# Designing a minibinder against a hemerythrin-like protein

The target is a hemerythrin-like domain-containing protein, and the sequence shown may be just one domain of it.

Target sequence: MNALLKELHAYHHEVATKITQIKELLERIRHGSAGADDCKLLFKQLEALHGDAERHHHENEELIRLALLTTDAPIHQRVMAIEQDHKAFTRIAGQLKMLEQSTQEARVIADTIEDFIKKYYDHMDAEENIFFPVADKWLSDTQWQEIKHQWHSETS

The site covers two helical stretches of the target and the loop between them. A helical minibinder of 90 residues meets it mainly through its own helices 2 and 3.

Starting binder: GALEKFRTLSEEEKKQGLFFLYKALSEHIEDEEFIEKFENIANAPPEAFDEFLEELIDYLERTGNEEALRKLEEVVREHYEKVQRRRAAQ

This is the structural model for those sequences.
């Protein structure tokens, strides 16, 4: 598998680890065992999840998606939906900001964030099982070089 | 209508309603400056909440977004009814 795809995969593993920690906080909130500091920590962890690293990750995936559209690859409907997922995640950041400020019930907080988690897992699953394999098969070495030239590295 | 019901809500209930409105309507708003104002409205003084809902309605009317206006009405009605049921149960 191409080295850039391996980098995207490693990022998905990091996200999955962060989501596991978030789910532990959600369980405490849902069962009424969470204090005020648990809620602050939850939103701090969610904010960290939607930072510059996430934006760069989605920009990198968009470079690959656009290159793939120039090939003869059979484009699965789910690959076409990946761009919509990324746009939806931008709106999710706004929703989380308002959710924190809106003094919602614990049930509303937990349900909202669990829905985001489900959408995020579905998105990563589609990328790992559909998008990355077709990109690895159909993109040429020249196209990978062009993508690498434009690639947004997390390390700065 | 939606303004009249919204005006009867407490400050906290209005903040909750504004979140539900953002969740339902943000995809129908293309003006980036307006979206940013929406995202920050819960931090504004409470007296700004009713004015913001008026601005939101005006925006959707000016842009001809009838689907978003129907959603706004539904969201406010559902939130208002939930608040009334909660108050009756207390």
């Amino acid at each position: 598998m191409n080295a850039l795809l391996k980098e995207l995969h490693a990022y998905h593993h990091e996200v999955a680890t962060k989501i596991t920690q978030i789910k532990e906080l959600l369980e405490r909130i849902r069962h009424g065992s969470a204090g005020a500091d648990d809620c602050k920590l939850l939103f701090k962890q969610l904010e960290a999840l939607h930072g510059d690293a996430e934006r760069h990750h989605h920009e990198n995936e968009e470079l690959i998606r656009l290159a793939l559209l120039t090939t003869d690859a059979p484009i699965h409907q789910r690959v076409m939906a990946i761009e919509q997922d990324h746009k939806a995640f931008t709106r999710i950041a706004g929703q989380l900001k308002m959710l924190e400020q809106s003094t919602q019930e614990a049930r509303v907080i937990a349900d909202t964030i669990e829905d985001f988690i489900k959408k995020y897992y579905d998105h990563m699953d589609a990328e790992e099982n559909i998008f990355f394999p077709v990109a690895d098969k159909w993109l040429s070495d020249t196209q990978w070089q062009e993508i690498k030239h434009q690639w947004h590295s997390e390390t700065s | 209508g939606a303004l009249e019901k919204f005006r009867t809500l407490s400050e906290e209930e209005k903040k909750q309603g504004l979140f539900f409105l953002y969740k339902a309507l943000s995809e129908h708003i293309e003006d980036e400056e307006f979206i940013e104002k929406f995202e920050n409205i819960a931090n504004a003084p409470p007296e700004a909440f009713d004015e913001f809902l008026e601005e939101l309605i005006d925006y959707l009317e000016r842009t001809g977004n009838e689907e978003a206006l129907r959603k706004l009405e539904e969201v406010v009605r559902e939130h208002y009814e939930k608040v009334q049921r909660r108050r009756a149960a207390q």

On the target, the surface runs from Arg91, Gly94 and Gln95, past nonpolar Met98 and Leu99, through the polar loop of Ser102 to Glu105, and on to Val108. Every structure and binding effect described here is computed, not measured.

Each design makes one or more swaps in the reference, the best binder so far, which is initially the starting sequence. Swaps carry forward only when a design becomes the new reference.

## 1. Lys15Leu + Leu18Asp

In binder helix 2, Lys15 rests against target Ser102 and Leu18 grazes target Met98. What follows from removing one charge and adding another?

Prediction: The design ranks far worse, and no reliable binding arrangement emerges. Aspartate may be costly in a nonpolar spot near target Met98, but the effects of the two swaps cannot be separated.

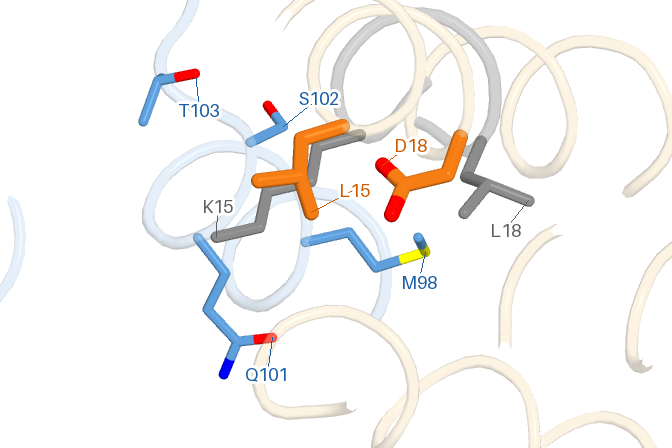
Lys15Leu + Leu18Asp overlaid on the reference pose, with old side chains gray, new ones orange, and target Met98, Gln101, Ser102 and Thr103 blue. The close-ups each come from a single predicted structure, whose polar contacts are dashed; the text goes by what most predictions agree on, which may be fewer bonds.

## 2. Glu27Lys

Glu27, in binder helix 2, lies against target Arg91. Does reversing its charge matter?

Prediction: The ranking is essentially unchanged, and the reference stays. Lys27 makes no lasting target contact, which suggests that the original pairing contributes little despite its opposite charges.

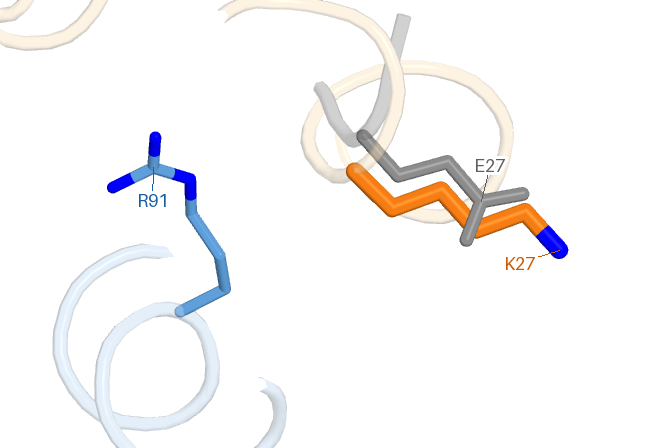
Glu27Lys beside target Arg91.

## 3. Phe19Asn

From binder helix 2, Phe19 presses on target Gln95, Met98 and Leu99. How does a small amide fare in its place?

Prediction: This is a large predicted loss, and the binder cannot be placed with confidence. Asparagine probably lacks the size and nonpolar surface to cover the target's methionine and leucine.

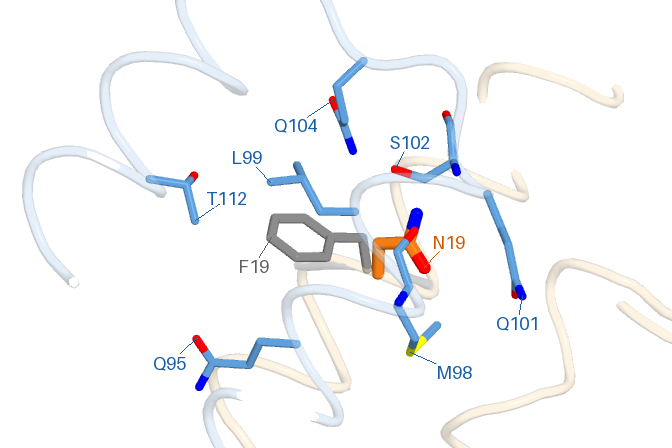
Phe19Asn overlaid on the reference pose, among target residues including Gln95, Met98 and Leu99.

## 4. Gln16Ile

Gln16, in binder helix 2, hydrogen-bonds to the backbone of target Thr103. It also touches target Gln104 and bonds to it through its own backbone. What does isoleucine do here?

Prediction: The swap is expected to reduce affinity sharply. No dependable pose is found, plausibly because a branched hydrocarbon side chain offers the target loop no hydrogen bond.

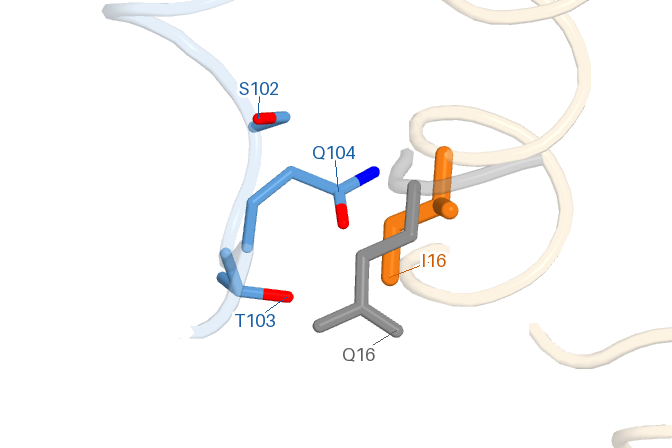
Gln16Ile with target Ser102, Thr103 and Gln104.

## 5. Ser26Tyr

Ser26, in binder helix 2, only just reaches target Arg91. What comes of a much larger side chain?

Prediction: The design ranks about level with the reference and is not kept. Tyr26 lies against target Arg91, binder Glu32 gains a salt bridge to that arginine, and binder Phe19 and Phe20 reach target Gln104. Added contacts need not improve predicted affinity.

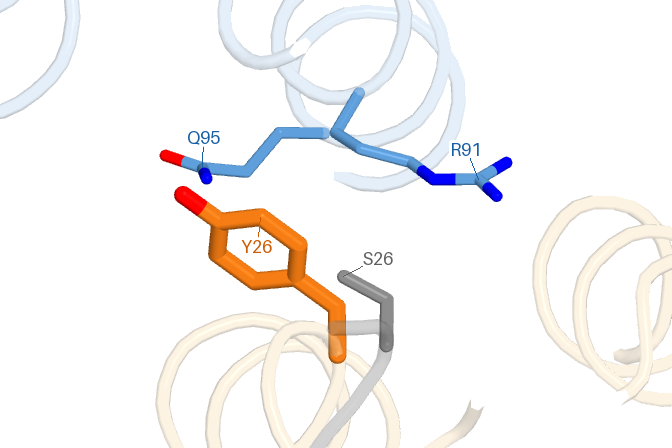
Ser26Tyr near target Arg91 and Gln95.

## 6. Gln16Glu + Glu27Asp

Binder Gln16 bonds to the target loop, while binder Glu27 leans on target Arg91. How do two chemically modest swaps compare with the reference?

Prediction: They give a much poorer predicted binder with no trustworthy pose. Glutamate cannot donate a hydrogen bond as glutamine's amide can, which may matter at the loop, though Glu27Asp could also contribute.

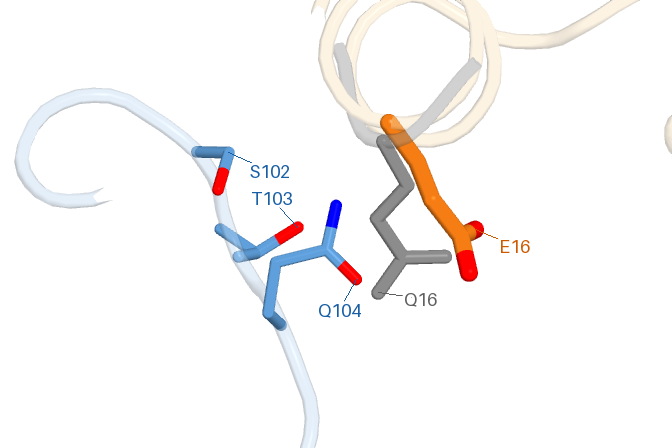
Gln16Glu with target Ser102, Thr103 and Gln104.

## 7. Gln16Thr

Binder Gln16 reaches target Thr103 and Gln104. What happens with threonine, also polar and neutral?

Prediction: The design ranks worse, and its placement is uncertain. Together, the three replacements suggest that this position benefits from both glutamine's reach and its neutral amide.

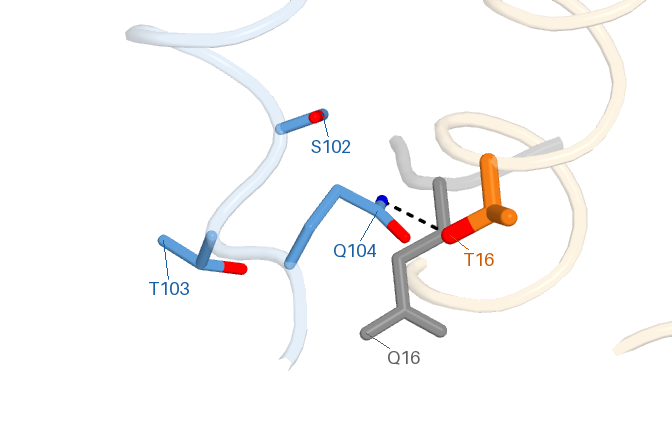
Gln16Thr beside target Ser102, Thr103 and Gln104.

## 8. Ile35Leu + Ala42Leu

In binder helix 3, Ile35 has no consistent target contact and Ala42 touches target Gln101. What is the effect of leucine at both positions?

Prediction: The pair is expected to enhance affinity greatly, and this design becomes the reference. Leu42 spans target Met98, Gln101 and Ser102, while Leu35 still has no stable target partner. Binder Phe19 gains contact with target Ser102, and binder Phe20 with target Gln104. Leu42 plausibly fills space that alanine leaves open, but this design isolates neither swap.

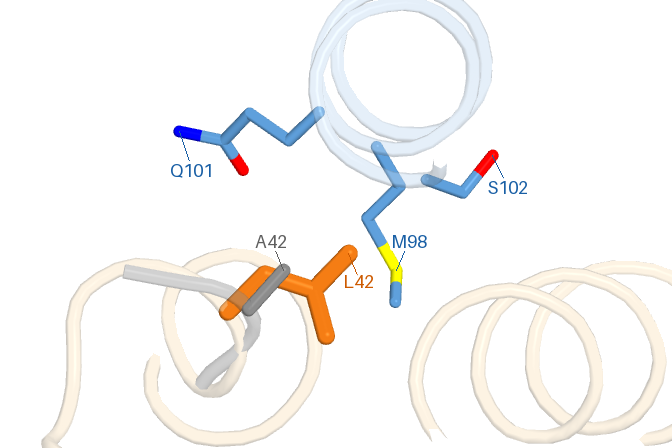
Ala42Leu with target Met98, Gln101 and Ser102.

## 9. Val76Phe

Val76 sits in binder helix 5 without a persistent target contact. Does an aromatic ring there make a difference?

Prediction: A large predicted loss follows. Phe76 does not engage the target either, yet binder Gln16 loses its loop contacts, and binder Lys15 bonds to target Ser102 and Thr103 instead. The bulky ring may disturb the binder's own packing and so alter the interface indirectly.

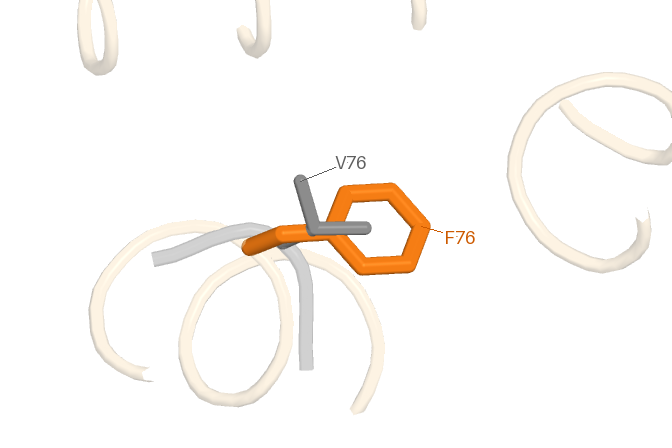
Val76Phe, with the old binder overlaid on the new pose and no target residue near enough to draw.

## 10. Leu3Glu + Glu12Arg

Leu3, in binder helix 1, has no regular target partner, and Glu12, in helix 2, hydrogen-bonds to target Thr103 in the current reference. How do these charged replacements fare?

Prediction: The design ranks far worse. Arg12 still touches target Thr103 and bonds to its backbone, while Glu3 stays off the interface, so the contacts do not explain the loss. A charge at position 3 might unsettle the binder's fold.

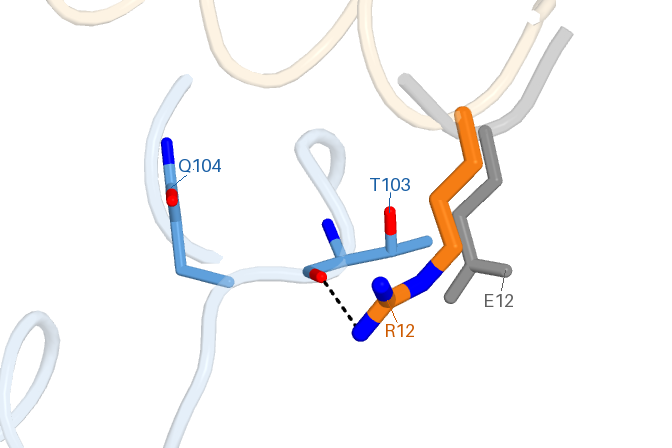
Glu12Arg near target Thr103 and Gln104.

## 11. Asn43Leu

Asn43, in binder helix 3, hydrogen-bonds to target Gln101. What if a nonpolar side chain takes its place?

Prediction: Expected affinity is about the same, so the reference stands. Leu43 meets target Met98, Gln101 and Ser102, and the binder shifts, its Lys15 taking over from Gln16 in bonding to the target loop. The new interactions may roughly offset those lost.

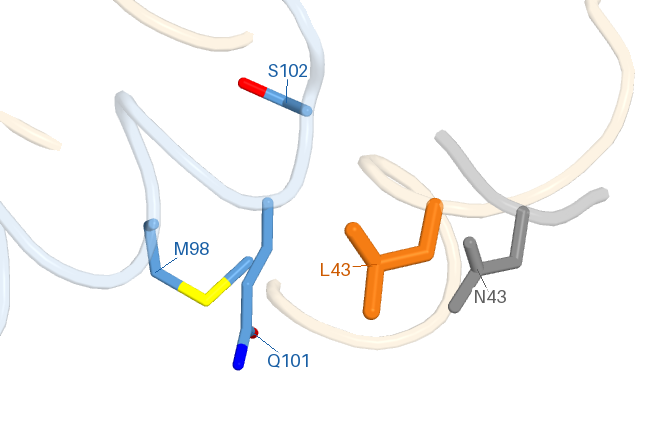
Asn43Leu with target Met98, Gln101 and Ser102, the old binder overlaid on the new pose.

## 12. Leu42Thr + Lys82Asn

Binder Leu42 covers target Met98, Gln101 and Ser102, while Lys82, in binder helix 5, has no settled contact. What do two smaller polar residues bring?

Prediction: The result is a much poorer predicted binder. Thr42 keeps none of leucine's contacts, Asn82 touches target Glu146 outside the site, and binder Phe19 and Phe20 lose their loop contacts. Lost packing at position 42 is a likely cause, although both swaps may matter.

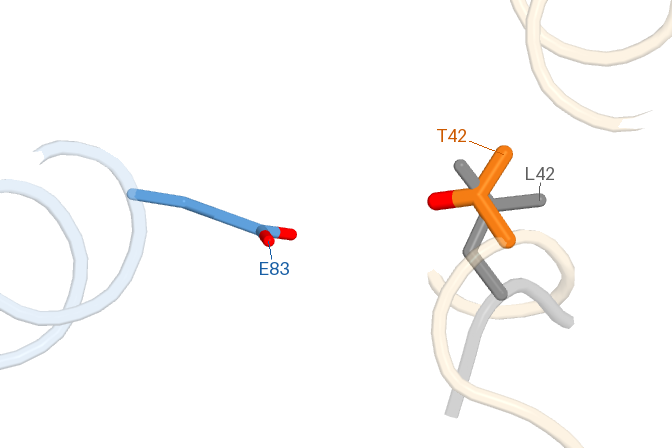
Leu42Thr with target Glu83, the old binder overlaid on the new pose.

## 13. Glu39Ser

Glu39, in binder helix 3, lies against target Gly94. How does a short, uncharged side chain compare?

Prediction: The design ranks better and becomes the reference. Ser39 only brushes target Gly94, Lys97, Met98 and Gln101. New hydrogen bonds join binder Tyr22 and Ser26 to target Arg91, and binder Lys23 to target Thr112, while some loop contacts lapse, including binder Gln16's backbone bond to target Gln104. Removing bulk or charge may let the helices settle together more comfortably.

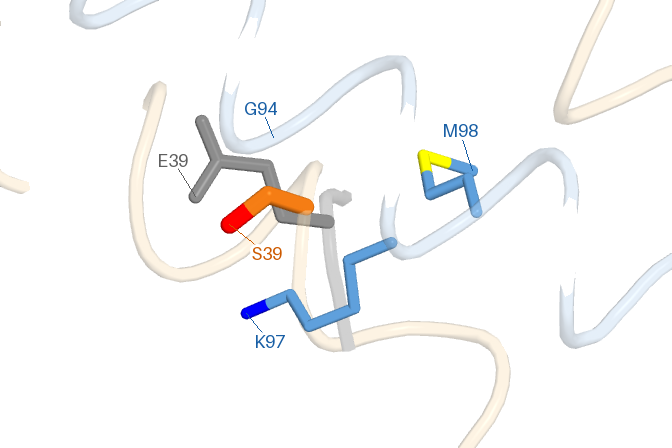
Glu39Ser facing target Gly94, Lys97 and Met98.

## 14. Glu12Leu + Lys23Glu

In binder helix 2, Glu12 now rests on target Thr103, and Lys23 touches target Gln95 and bonds to target Thr112. What happens when the first turns nonpolar and the second acidic?

Prediction: The swaps are expected to reduce affinity. Leu12 still touches target Thr103, while Glu23 bonds to target Gln95 instead of Thr112. Repulsion from nearby target Asp115 is a possible reason, but Lys23Glu is not tested alone.

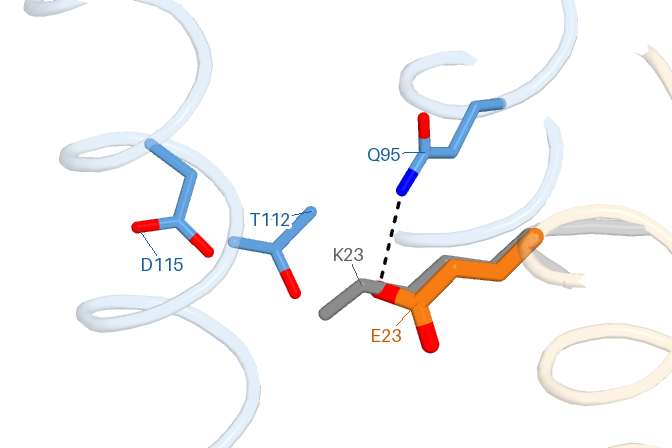
Lys23Glu with target Gln95, Thr112 and Asp115.

## 15. Tyr22Asn

Tyr22, in binder helix 2, covers target Gly94, Gln95 and Met98 and bonds to the backbone of target Arg91. What does trading its ring for an amide do?

Prediction: The ranking hardly moves, and the reference keeps tyrosine. Asn22 touches only target Met98, and binder Lys23 leaves target Gln95. A new hydrogen bond from binder Ser26 to that glutamine may partly compensate.

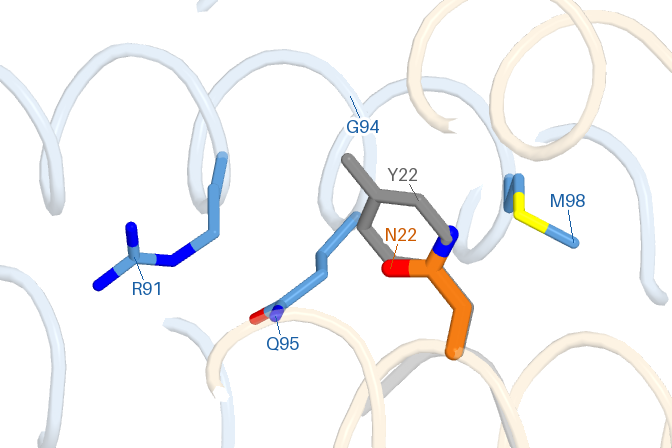
Tyr22Asn with target Arg91, Gly94, Gln95 and Met98.

## 16. Glu27Gln + Ile41Gln

Binder Glu27 now just skims target Arg91, and Ile41, in binder helix 3, lightly touches target Met98. How does glutamine suit these positions?

Prediction: The predicted loss is large. Neither glutamine holds a target contact, but so small an interface change explains little. Since position 27 tolerates lysine in design 2, the likelier cause is that Ile41 supports the binder's nonpolar core.

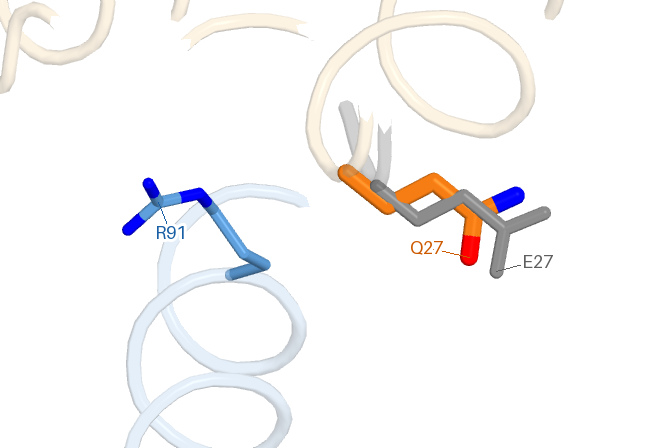
Glu27Gln beside target Arg91.

## 17. Leu42Val

Binder Leu42 sits against target Met98, Gln101 and Ser102. What changes with a shorter side chain that is still nonpolar?

Prediction: This is a poorer predicted binder. Val42 reaches only target Gln101. Because the swap is made alone, it suggests that leucine's length matters as well as its nonpolar character.

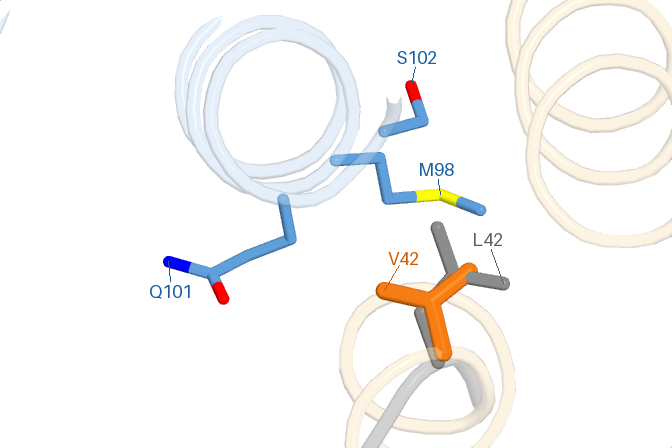
Leu42Val with target Met98, Gln101 and Ser102.

## 18. Tyr22Ile + Ser26Val

Binder Tyr22 and Ser26 both hydrogen-bond with target Arg91, and the tyrosine also covers target Gly94, Gln95 and Met98. How do two branched nonpolar residues perform?

Prediction: The design ranks far worse, with no convincing pose. Each position tolerates a different swap alone, so losing the original side chains is an incomplete explanation. Two residues that branch close to the backbone, one turn apart, may strain helix 2 or crowd the target.

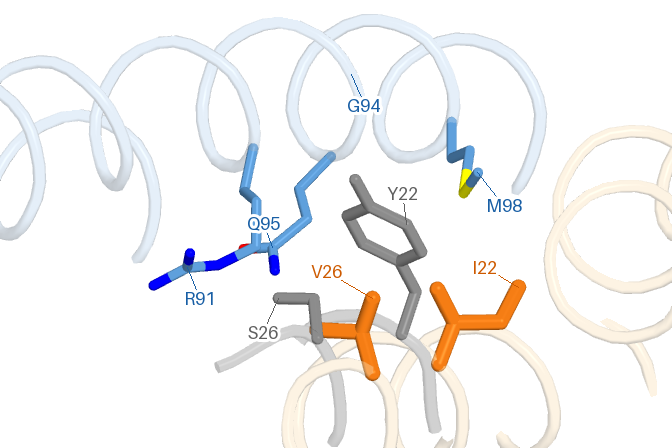
Tyr22Ile + Ser26Val with target Arg91, Gly94, Gln95 and Met98.

## What this target wants from a binder

The best overall is design 13, which carries Ile35Leu + Glu39Ser + Ala42Leu. It ranks far better than the start, and its interface is predicted with confidence.

Final binder: GALEKFRTLSEEEKKQGLFFLYKALSEHIEDEEFLEKFSNILNAPPEAFDEFLEELIDYLERTGNEEALRKLEEVVREHYEKVQRRRAAQ

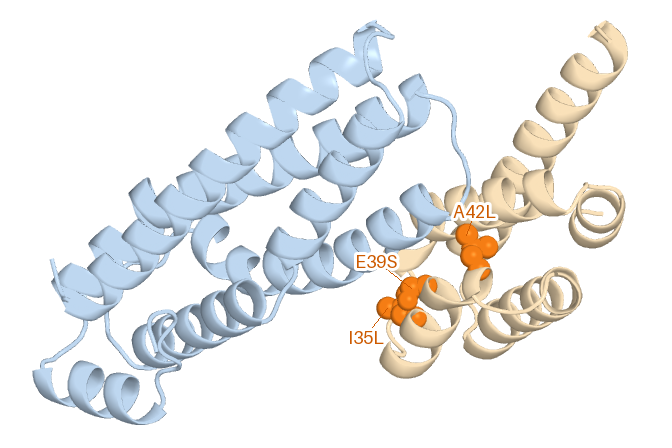
The whole final complex, with the target pale blue, the binder pale orange, and side chains that differ from the start as orange spheres.

The predictions favor substantial nonpolar side chains around target Met98: phenylalanine at binder position 19 and leucine at 42, with the untested Phe38 alongside. Facing the target loop, they favor glutamine at binder position 16, bonding to the backbone of target Thr103. Opposite target Gly94, small, neutral serine is preferred to glutamate at binder position 39. Lysine appears to suit position 23, near target Thr112 and Asp115, though that evidence comes from a paired swap.

In the final model, binder Glu32 and Leu35 also meet target Arg91, and binder Lys82 pairs with target Glu105, but the individual worth of these contacts is unknown. Binder positions 22, 26, 27 and 43 each tolerate a single swap without a predicted gain.

Within the binder, the predictions argue against shrinking Phe19 or Leu42, replacing Gln16, and combining isoleucine at 22 with valine at 26. They also favor caution with nonpolar residues that may support the fold: extra bulk at 76 ranks far worse, as do the paired swaps that put polar or charged residues at 3, 18 or 41.